# Fitting a nanobody to an ArsR family regulator

How can one protein surface suit both oily side chains and the charged ones beside them? This site on an ArsR family transcriptional regulator from Gammaproteobacteria posed that problem. Its helices and loops mix leucines and aromatic rings, which favor burial, with arginines and carboxylates, which need polar partners when they lose water.

Target sequence: MSADKFFKCLADETRLRCLALLYSRDALCVCDLTEALETSQPKISRHLAQLRACDLVSDHREGQWVFYRLHPDLAPWQLNVLNSTHAALASKLTFREDLRRLEAAEYRKPATRCP

Starting nanobody: QVQLVESGGGSVQAGGSLRLSCAASGYVSNIARIAWFRQAPGKGDERVAVIVILYDVTNYADSVKGRFTISQDNAKNTVYLQMNSLKPEDTALYYCASQAYVSRRNGFDNWGQGTQVTVSS

The two are predicted to dock like this:
């Protein structure tokens, strides 16, 4: 993946928020991201498709759910860029509250499936 | 590879306090989250606290909220569990685990050996 394609893919707040959650966790489904970011599922799905097209994330199916993760083949320099970017964003309320919502949900025993 | 070593366990009277330490070494820049788990005799594992390292965001199991505090000292690559108002039911083997940024599954992939906490009534 070329460096300019990599940075172009990072240049969106919603995509950065998705990546922050995936960077802090292994695999998440669309509903996890929708709930954490408090935004619509079509918007999240569109941004995940863009992240997948630029090889920043990959997906896999477990049963009837599709899970997304950081691409396993990201080079060390790409991970260092993500780390530095998210360290700079860690003080921003938007990113902190997204992560807080996600971490709180992990403690709840699911009553229903995440579609 | 990440190595995790717990310390600070021991015996304490009910109502007392202990502070556990989880010292990380090796490829520590790859650590996304650290959690404390406990295993009581005859029971399964319980995740009692978690900290997301970059964001310093924490969460707790309901059983320990208000009594336990997880924190970090990044200069020492160490995560702490401050346990206050200890009860006999807090008696367990306590261990820390780390999750890497690029992990195959949503789970913890490095585990410490554990430190015993015994709370007598």
């Amino acid at each position: 993946m070329s460096a300019d394609k990599f940075f172009k893919c990072l240049a969106d707040e919603t995509r950065l928020r998705c990546l922050a959650l995936l960077y802090s966790r292994d695999a998440l489904c669309v509903c996890d991201l929708t709930e954490a970011l408090e935004t619509s599922q079509p918007k999240i799905s569109r941004h995940l498709a863009q992240l997948r097209a630029c090889d920043l994330v990959s997906d896999h199916r477990e049963g009837q759910w599709v899970f997304y993760r950081l691409h396993p083949d990201l080079a060390p320099w790409q991970l260092n860029v993500l780390n530095s970017t998210h360290a700079a964003l860690a003080s921003k309320l938007t990113f902190r509250e997204d992560l807080r919502r996600l971490e709180a949900a992990e403690y709840r025993k699911p009553a229903t499936r995440c579609p | 590879q990440v190595q995790l070593v717990e310390s600070g366990g021991g015996s304490v009277q009910a109502g007392g306090s202990l502070r556990l330490s989880c010292a990380a070494s090796g490829y520590v820049s790859n650590i996304a989250r650290i959690a404390w788990f406990r295993q009581a005799p005859g029971k399964g594992d319980e995740r009692v606290a978690v900290i997301v390292i970059l964001y310093d965001v924490t969460n707790y199991a309901d059983s320990v909220k208000g009594r336990f505090t997880i924190s970090q000292d990044n200069a020492k690559n160490t995560v702490y569990l401050q346990m206050n108002s200890l009860k006999p039911e807090d008696t367990a083997l306590y261990y820390c685990a780390s999750q890497a940024y690029v992990s195959r599954r949503n789970g913890f992939d490095n585990w410490g050996q554990g430190t015993q906490v015994t709370v007598s009534s």

All structures and outcomes here came from a structural model, so they are plausible predictions that have not been verified by experiment. A script made each candidate by swapping binder residues in the best design so far, the incumbent. Numbering runs sequentially along each chain, not by an antibody scheme.

## Tyr101His and Arg105Ser

In the binder's CDR3 loop, Tyr101 rested against target Tyr23, and Arg105 made a backbone hydrogen bond to target Asp26. The model said the pair strengthened the interface, and this candidate became the incumbent.

His101 kept the packing and added a hydrogen bond to Tyr23's backbone, while Ser105 only grazed the target. The new bond may have helped, though the swaps were not separated here.

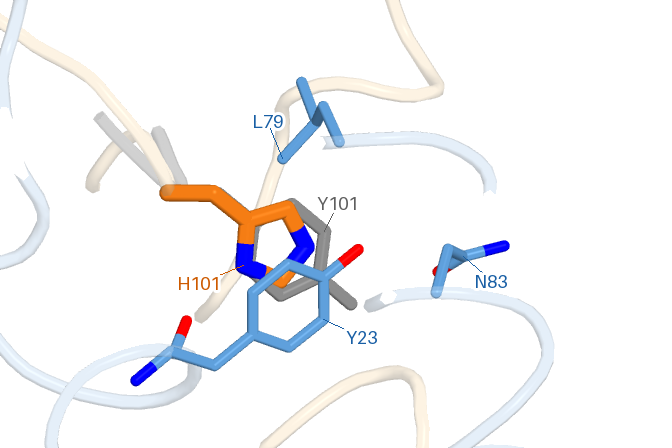
Tyr101His, with the old side chain gray, the new one orange, and target Tyr23, Leu79 and Asn83 blue. These views use one predicted model apiece and draw its polar contacts as dashes; the discussion ignores those that don't recur across predictions.

## Leu54Ile

Leu54, in CDR2, lay against target Tyr23, His86 and Ala87. The modeled complex suggested that isoleucine tightened binding greatly, and it was carried forward.

Ile54 kept the same neighbors, while binder Ser29, Asn30 and Tyr55 gained contacts. Branching nearer the backbone may have let the surrounding loops settle better.

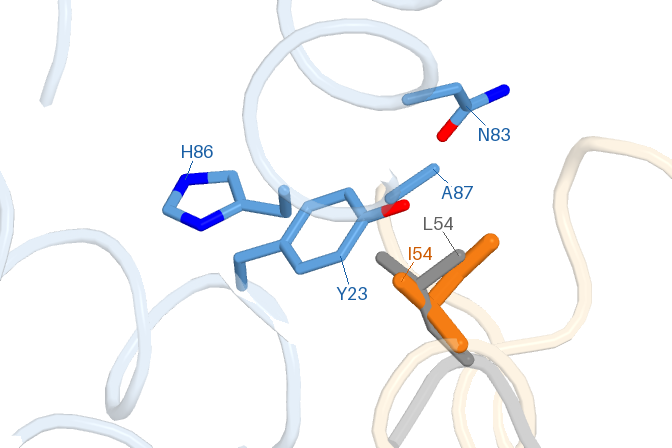
Leu54Ile beside target Tyr23, His86 and Ala87.

## Val50Lys and Asn106Arg

CDR2's Val50 brushed target Glu103, and CDR3's Asn106 hydrogen-bonded to target Arg69. The binder bearing both swaps was predicted to stick far worse than the incumbent, and was dropped.

Lys50 found no stable partner. Arg106 formed a salt bridge with target Glu62 but sat near positive Arg69, and binder Arg33 lost its bridge to Glu103. Those costs may have outweighed the new ion pair.

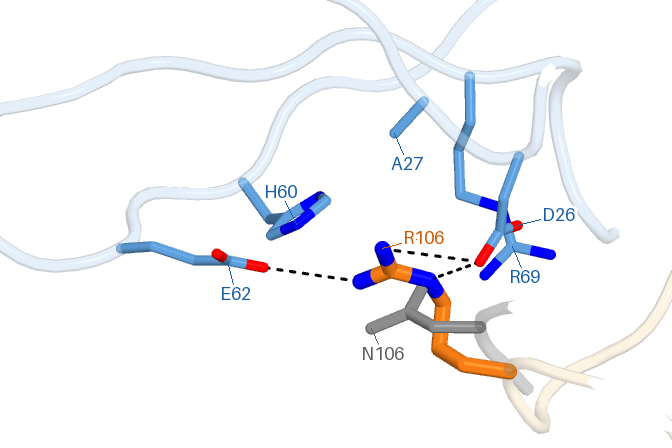
Asn106Arg among target His60, Glu62 and Arg69.

## Gln99Phe and Gly107Ala

Both CDR3 residues met target Asp26, Gln99 through packing and Gly107 through a backbone hydrogen bond. For this candidate, predicted association was strongly disfavored, so the incumbent stayed.

The model could not place the binder reliably. A phenyl ring may suit the carboxylate poorly, or the loop may need glycine's flexibility.

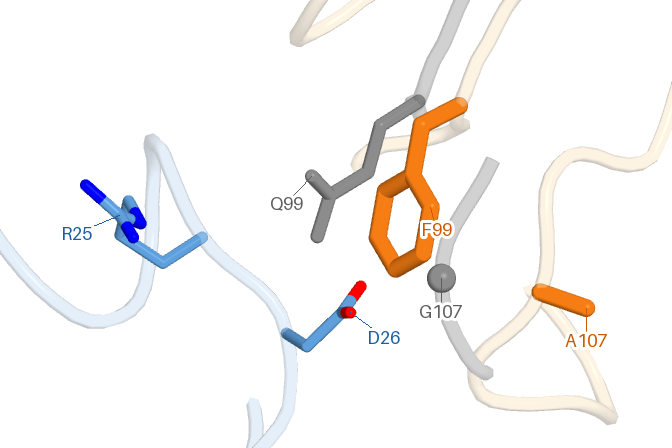
Gln99Phe and Gly107Ala near target Arg25 and Asp26.

## Tyr55Ser and Asn106Trp

CDR2's Tyr55 nestled among target Ala20, His86, Ala90, Phe95 and Leu99, hydrogen-bonding to His86. Asn106 bonded to target Arg69. Owing to these swaps, the modeled complex weakened sharply, and neither was kept.

No dependable arrangement emerged. Serine probably left the largely hydrophobic patch unfilled, although tryptophan's bulk could also have interfered.

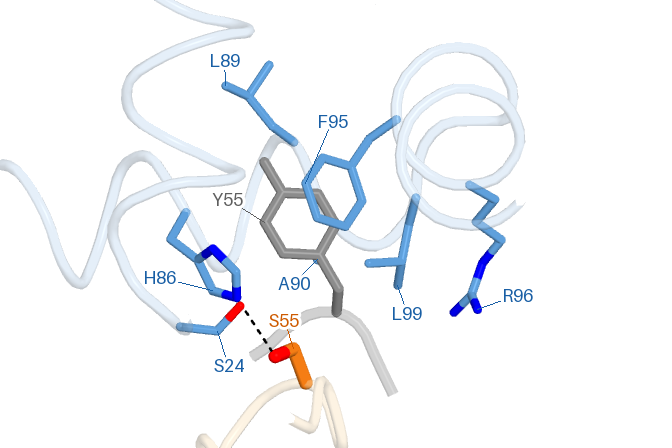
Tyr55Ser with target His86, Ala90, Phe95 and Leu99.

## Val102Leu and Arg104Ser

In CDR3, Val102 touched target Pro72, Leu74 and Leu79, while Arg104 touched Pro72 and formed a salt bridge with target Asp73. The model indicated a much weaker interface, and the incumbent held.

Leu102 met target Leu70 and Leu79 instead, and Ser104 scarcely reached the target. The missing salt bridge, the shifted packing or both could account for the decline.

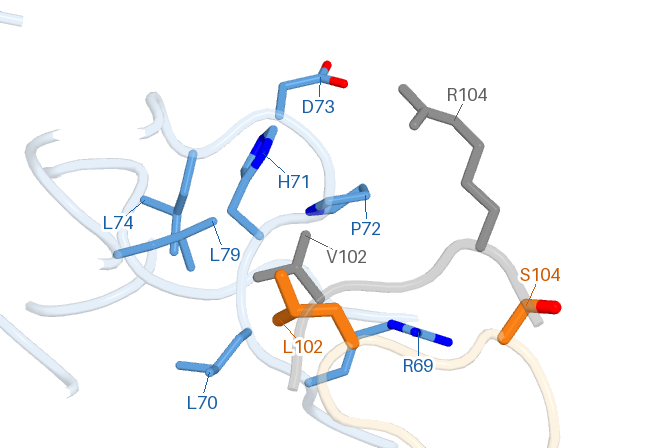
Val102Leu and Arg104Ser beside target Pro72, Asp73, Leu74 and Leu79.

## His101Tyr

His101 packed against target Tyr23 and Leu79, hydrogen-bonding to Tyr23's backbone and side chain. The modeled complex suggested that restoring tyrosine loosened binding greatly, so histidine stayed.

The binder's position became uncertain. This lone swap showed that histidine mattered in the incumbent, probably because its compact ring offers nitrogens where tyrosine has carbons.

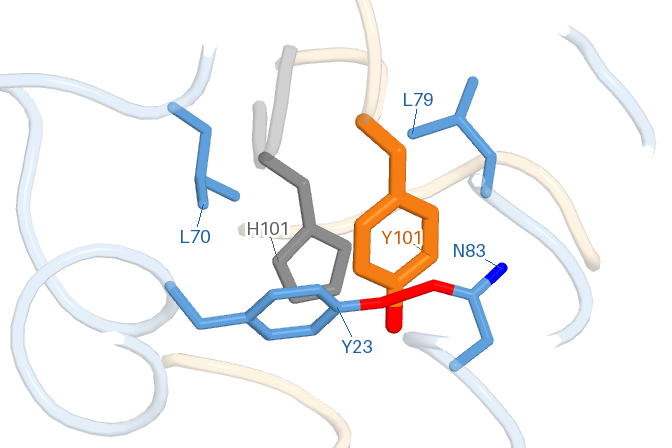
His101Tyr near target Tyr23, Leu70 and Leu79.

## Ser29Asp and Asn59Leu

CDR1's Ser29 made a backbone hydrogen bond to target Asn83, and CDR2's Asn59 bonded to the backbone of target Glu103. This candidate was expected to stick far worse than the incumbent, and was discarded.

It had no well-defined placement. Leucine's side chain cannot hydrogen-bond and aspartate adds a charge, so either could have been responsible.

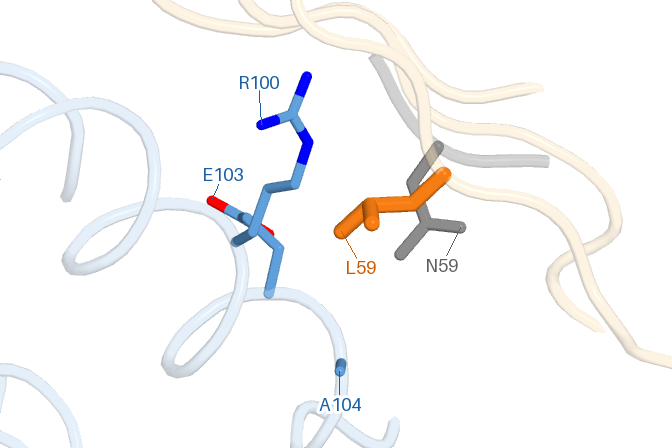
Asn59Leu beside target Arg100, Glu103 and Ala104.

## Tyr55Ile and Asn106Thr

Tyr55 filled the patch around target Phe95, and Asn106 bonded to target Arg69. With these replacements, computed association was heavily disfavored relative to the incumbent, which remained.

The model settled on no clear complex. Hydrophobicity alone may not replace tyrosine's reach and hydroxyl, but position 106 had again changed too.

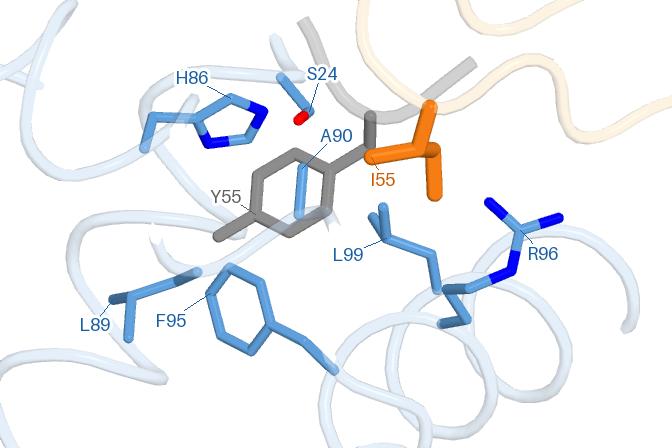
Tyr55Ile among target His86, Phe95 and Leu99.

## Val57Trp and Asn59His

In CDR2, Val57 leaned on target Leu99 and Arg100, and Asn59 on target Glu103. With both swaps, the predicted complex weakened greatly, and the candidate was set aside.

Its contacts could not be trusted. Two larger rings may have crowded the target helix.

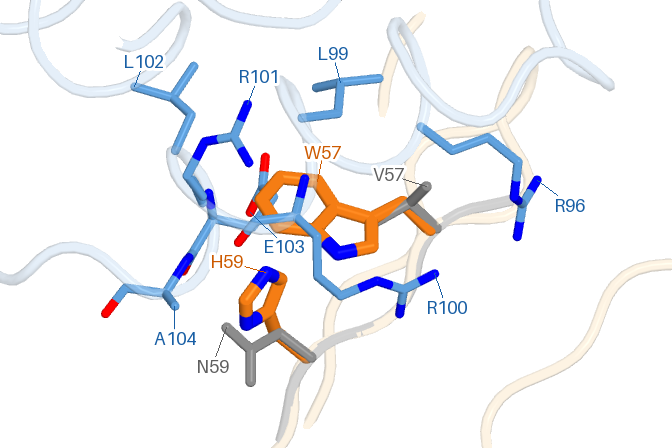
Val57Trp and Asn59His, overlaid on the earlier design's pose, with target Leu99, Arg100 and Glu103.

## Val102Arg

Val102 sat against target Pro72, Leu74 and Leu79. The model said arginine weakened the interface severely, so valine was retained.

No convincing binding geometry appeared. A long, charged side chain probably fitted this nonpolar patch badly, even with target Asp73 nearby.

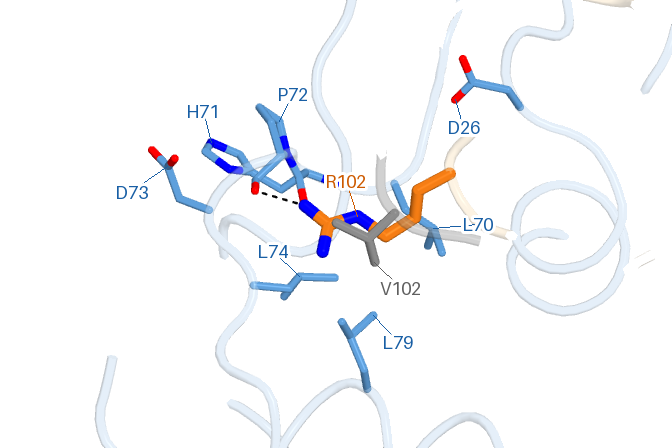
Val102Arg near target Pro72, Asp73, Leu74 and Leu79.

## Tyr27Met and Asn59Gln

CDR1's Tyr27 skimmed target Pro76 and Leu79, while Asn59 bonded to target Glu103's backbone. The modeled complex suggested much looser binding, and neither swap survived.

Met27 made no lasting contact. Gln59 still touched Glu103 but lacked the hydrogen bond, and binder Arg104 lost its salt bridge. Glutamine's extra carbon may have misplaced the amide, though Met27 could share the blame.

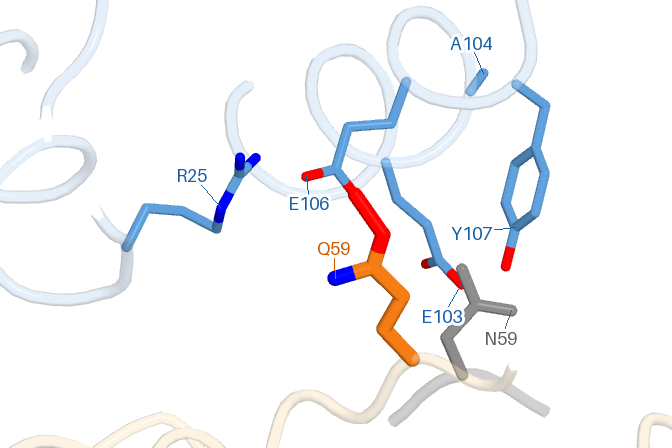
Asn59Gln beside target Glu103, Ala104 and Tyr107.

## Arg33His and Ile54Phe

CDR1's Arg33 formed a salt bridge with target Glu103 while lying against like-charged target Arg25. Ile54 touched target Tyr23, His86 and Ala87. The resulting binder was predicted to stick far worse, leaving the incumbent in place.

The model could not position it with confidence. Shorter, mostly neutral histidine would likely lose the bridge, and phenylalanine might overfill isoleucine's space.

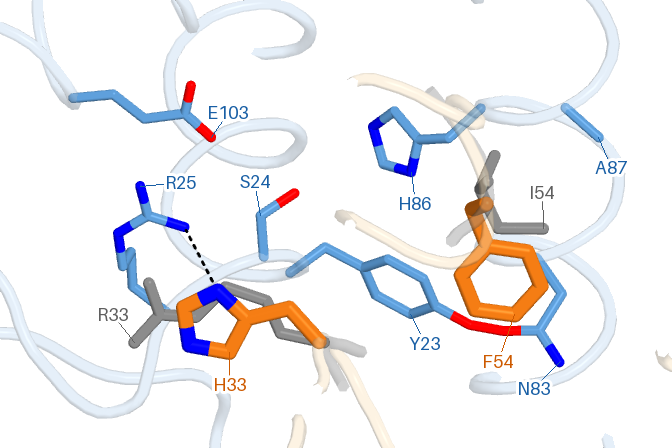
Ile54Phe and Arg33His with target Tyr23, Arg25, His86 and Glu103.

## Asn30Tyr

Asn30, in CDR1, rested on target Leu79. For the binder carrying tyrosine, modeled association was strongly disfavored, and asparagine stayed.

No reliable structure was available to explain why. Tyrosine may simply have been too large.

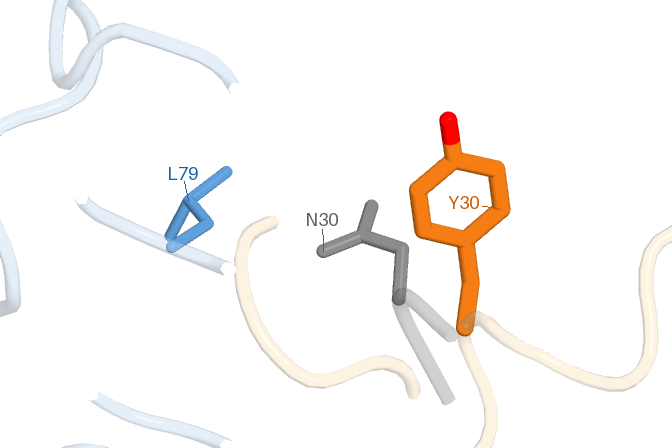
Asn30Tyr next to target Leu79.

## Ser29Asn and Phe108Trp

Ser29 made its backbone hydrogen bond to target Asn83, while CDR3's Phe108 had no consistent target contact. Owing to these swaps, the predicted complex strengthened, and this candidate became the incumbent.

Asn29 kept the bond, and Trp108 still lacked a regular target partner. Binder Arg33, Tyr55 and Val57 gained packing, but the swapped residues' own contacts did not explain the improvement.

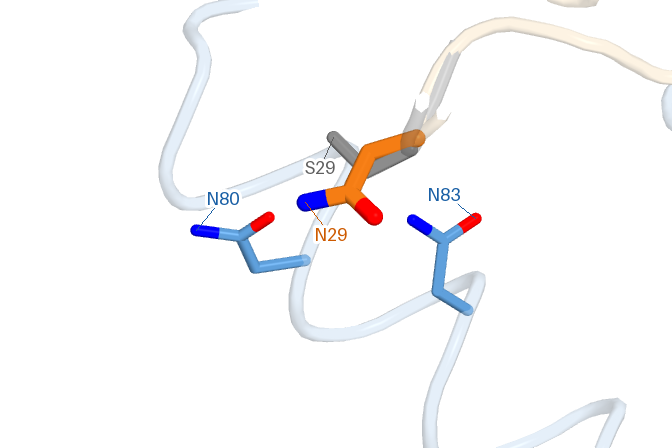
Ser29Asn near target Asn80 and Asn83.

## Asn29Ser

Asn29 held the backbone hydrogen bond to target Asn83. The model said that restoring serine left the interface about as strong, so the incumbent kept Asn29.

Ser29 made the same bond. This pointed to Trp108 as the source of the previous gain, perhaps through support of CDR3's shape.

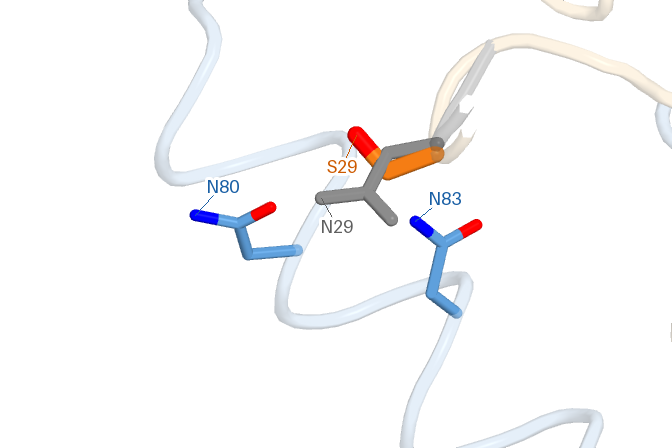
Asn29Ser near target Asn80 and Asn83.

## Arg33Tyr and Arg104Gly

Arg33 now formed salt bridges with target Glu103 and Glu106, and Arg104 with target Asp73. The modeling suggested that replacing both loosened binding greatly, and the incumbent stood.

No trustworthy complex emerged. Losing both positive partners for the target's carboxylates was a likely cause.

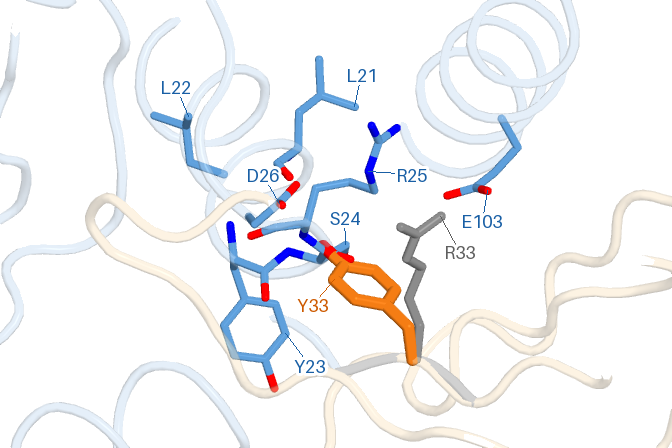
Arg33Tyr, overlaid on the earlier design's pose, with target Arg25, Asp26 and Glu103.

## What this target wants

The best design combined Ser29Asn, Leu54Ile, Tyr101His, Arg105Ser and Phe108Trp, and was predicted to bind far better than the starting nanobody.

Final sequence: QVQLVESGGGSVQAGGSLRLSCAASGYVNNIARIAWFRQAPGKGDERVAVIVIIYDVTNYADSVKGRFTISQDNAKNTVYLQMNSLKPEDTALYYCASQAHVSRSNGWDNWGQGTQVTVSS

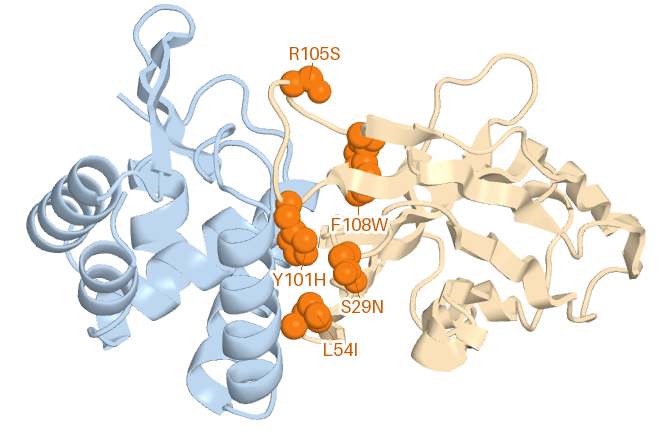
The final complex, with the target pale blue, the binder pale orange and side chains changed from the start as orange spheres.

The predictions favor closely fitted side chains. Single swaps gave the clearest evidence: isoleucine at binder position 54 against target Tyr23, His86 and Ala87; histidine at 101 to hydrogen-bond with Tyr23; and nonpolar valine at 102 and compact asparagine at 30 beside target Leu79. Tryptophan at 108 appeared to help indirectly, while 29 accepted serine or asparagine.

Paired swaps, though less conclusive, favor keeping the binder's aromatic Tyr55 and small Val57 against the target helices, its Arg33 and Arg104 opposite carboxylates, and its Asn59 and Asn106 as short hydrogen-bonding amides.

The predictions argue against charge at 102, tyrosine at 30 or 101, and giving up the salt bridges. More tentatively, they discourage bulky rings where smaller side chains already meet the target.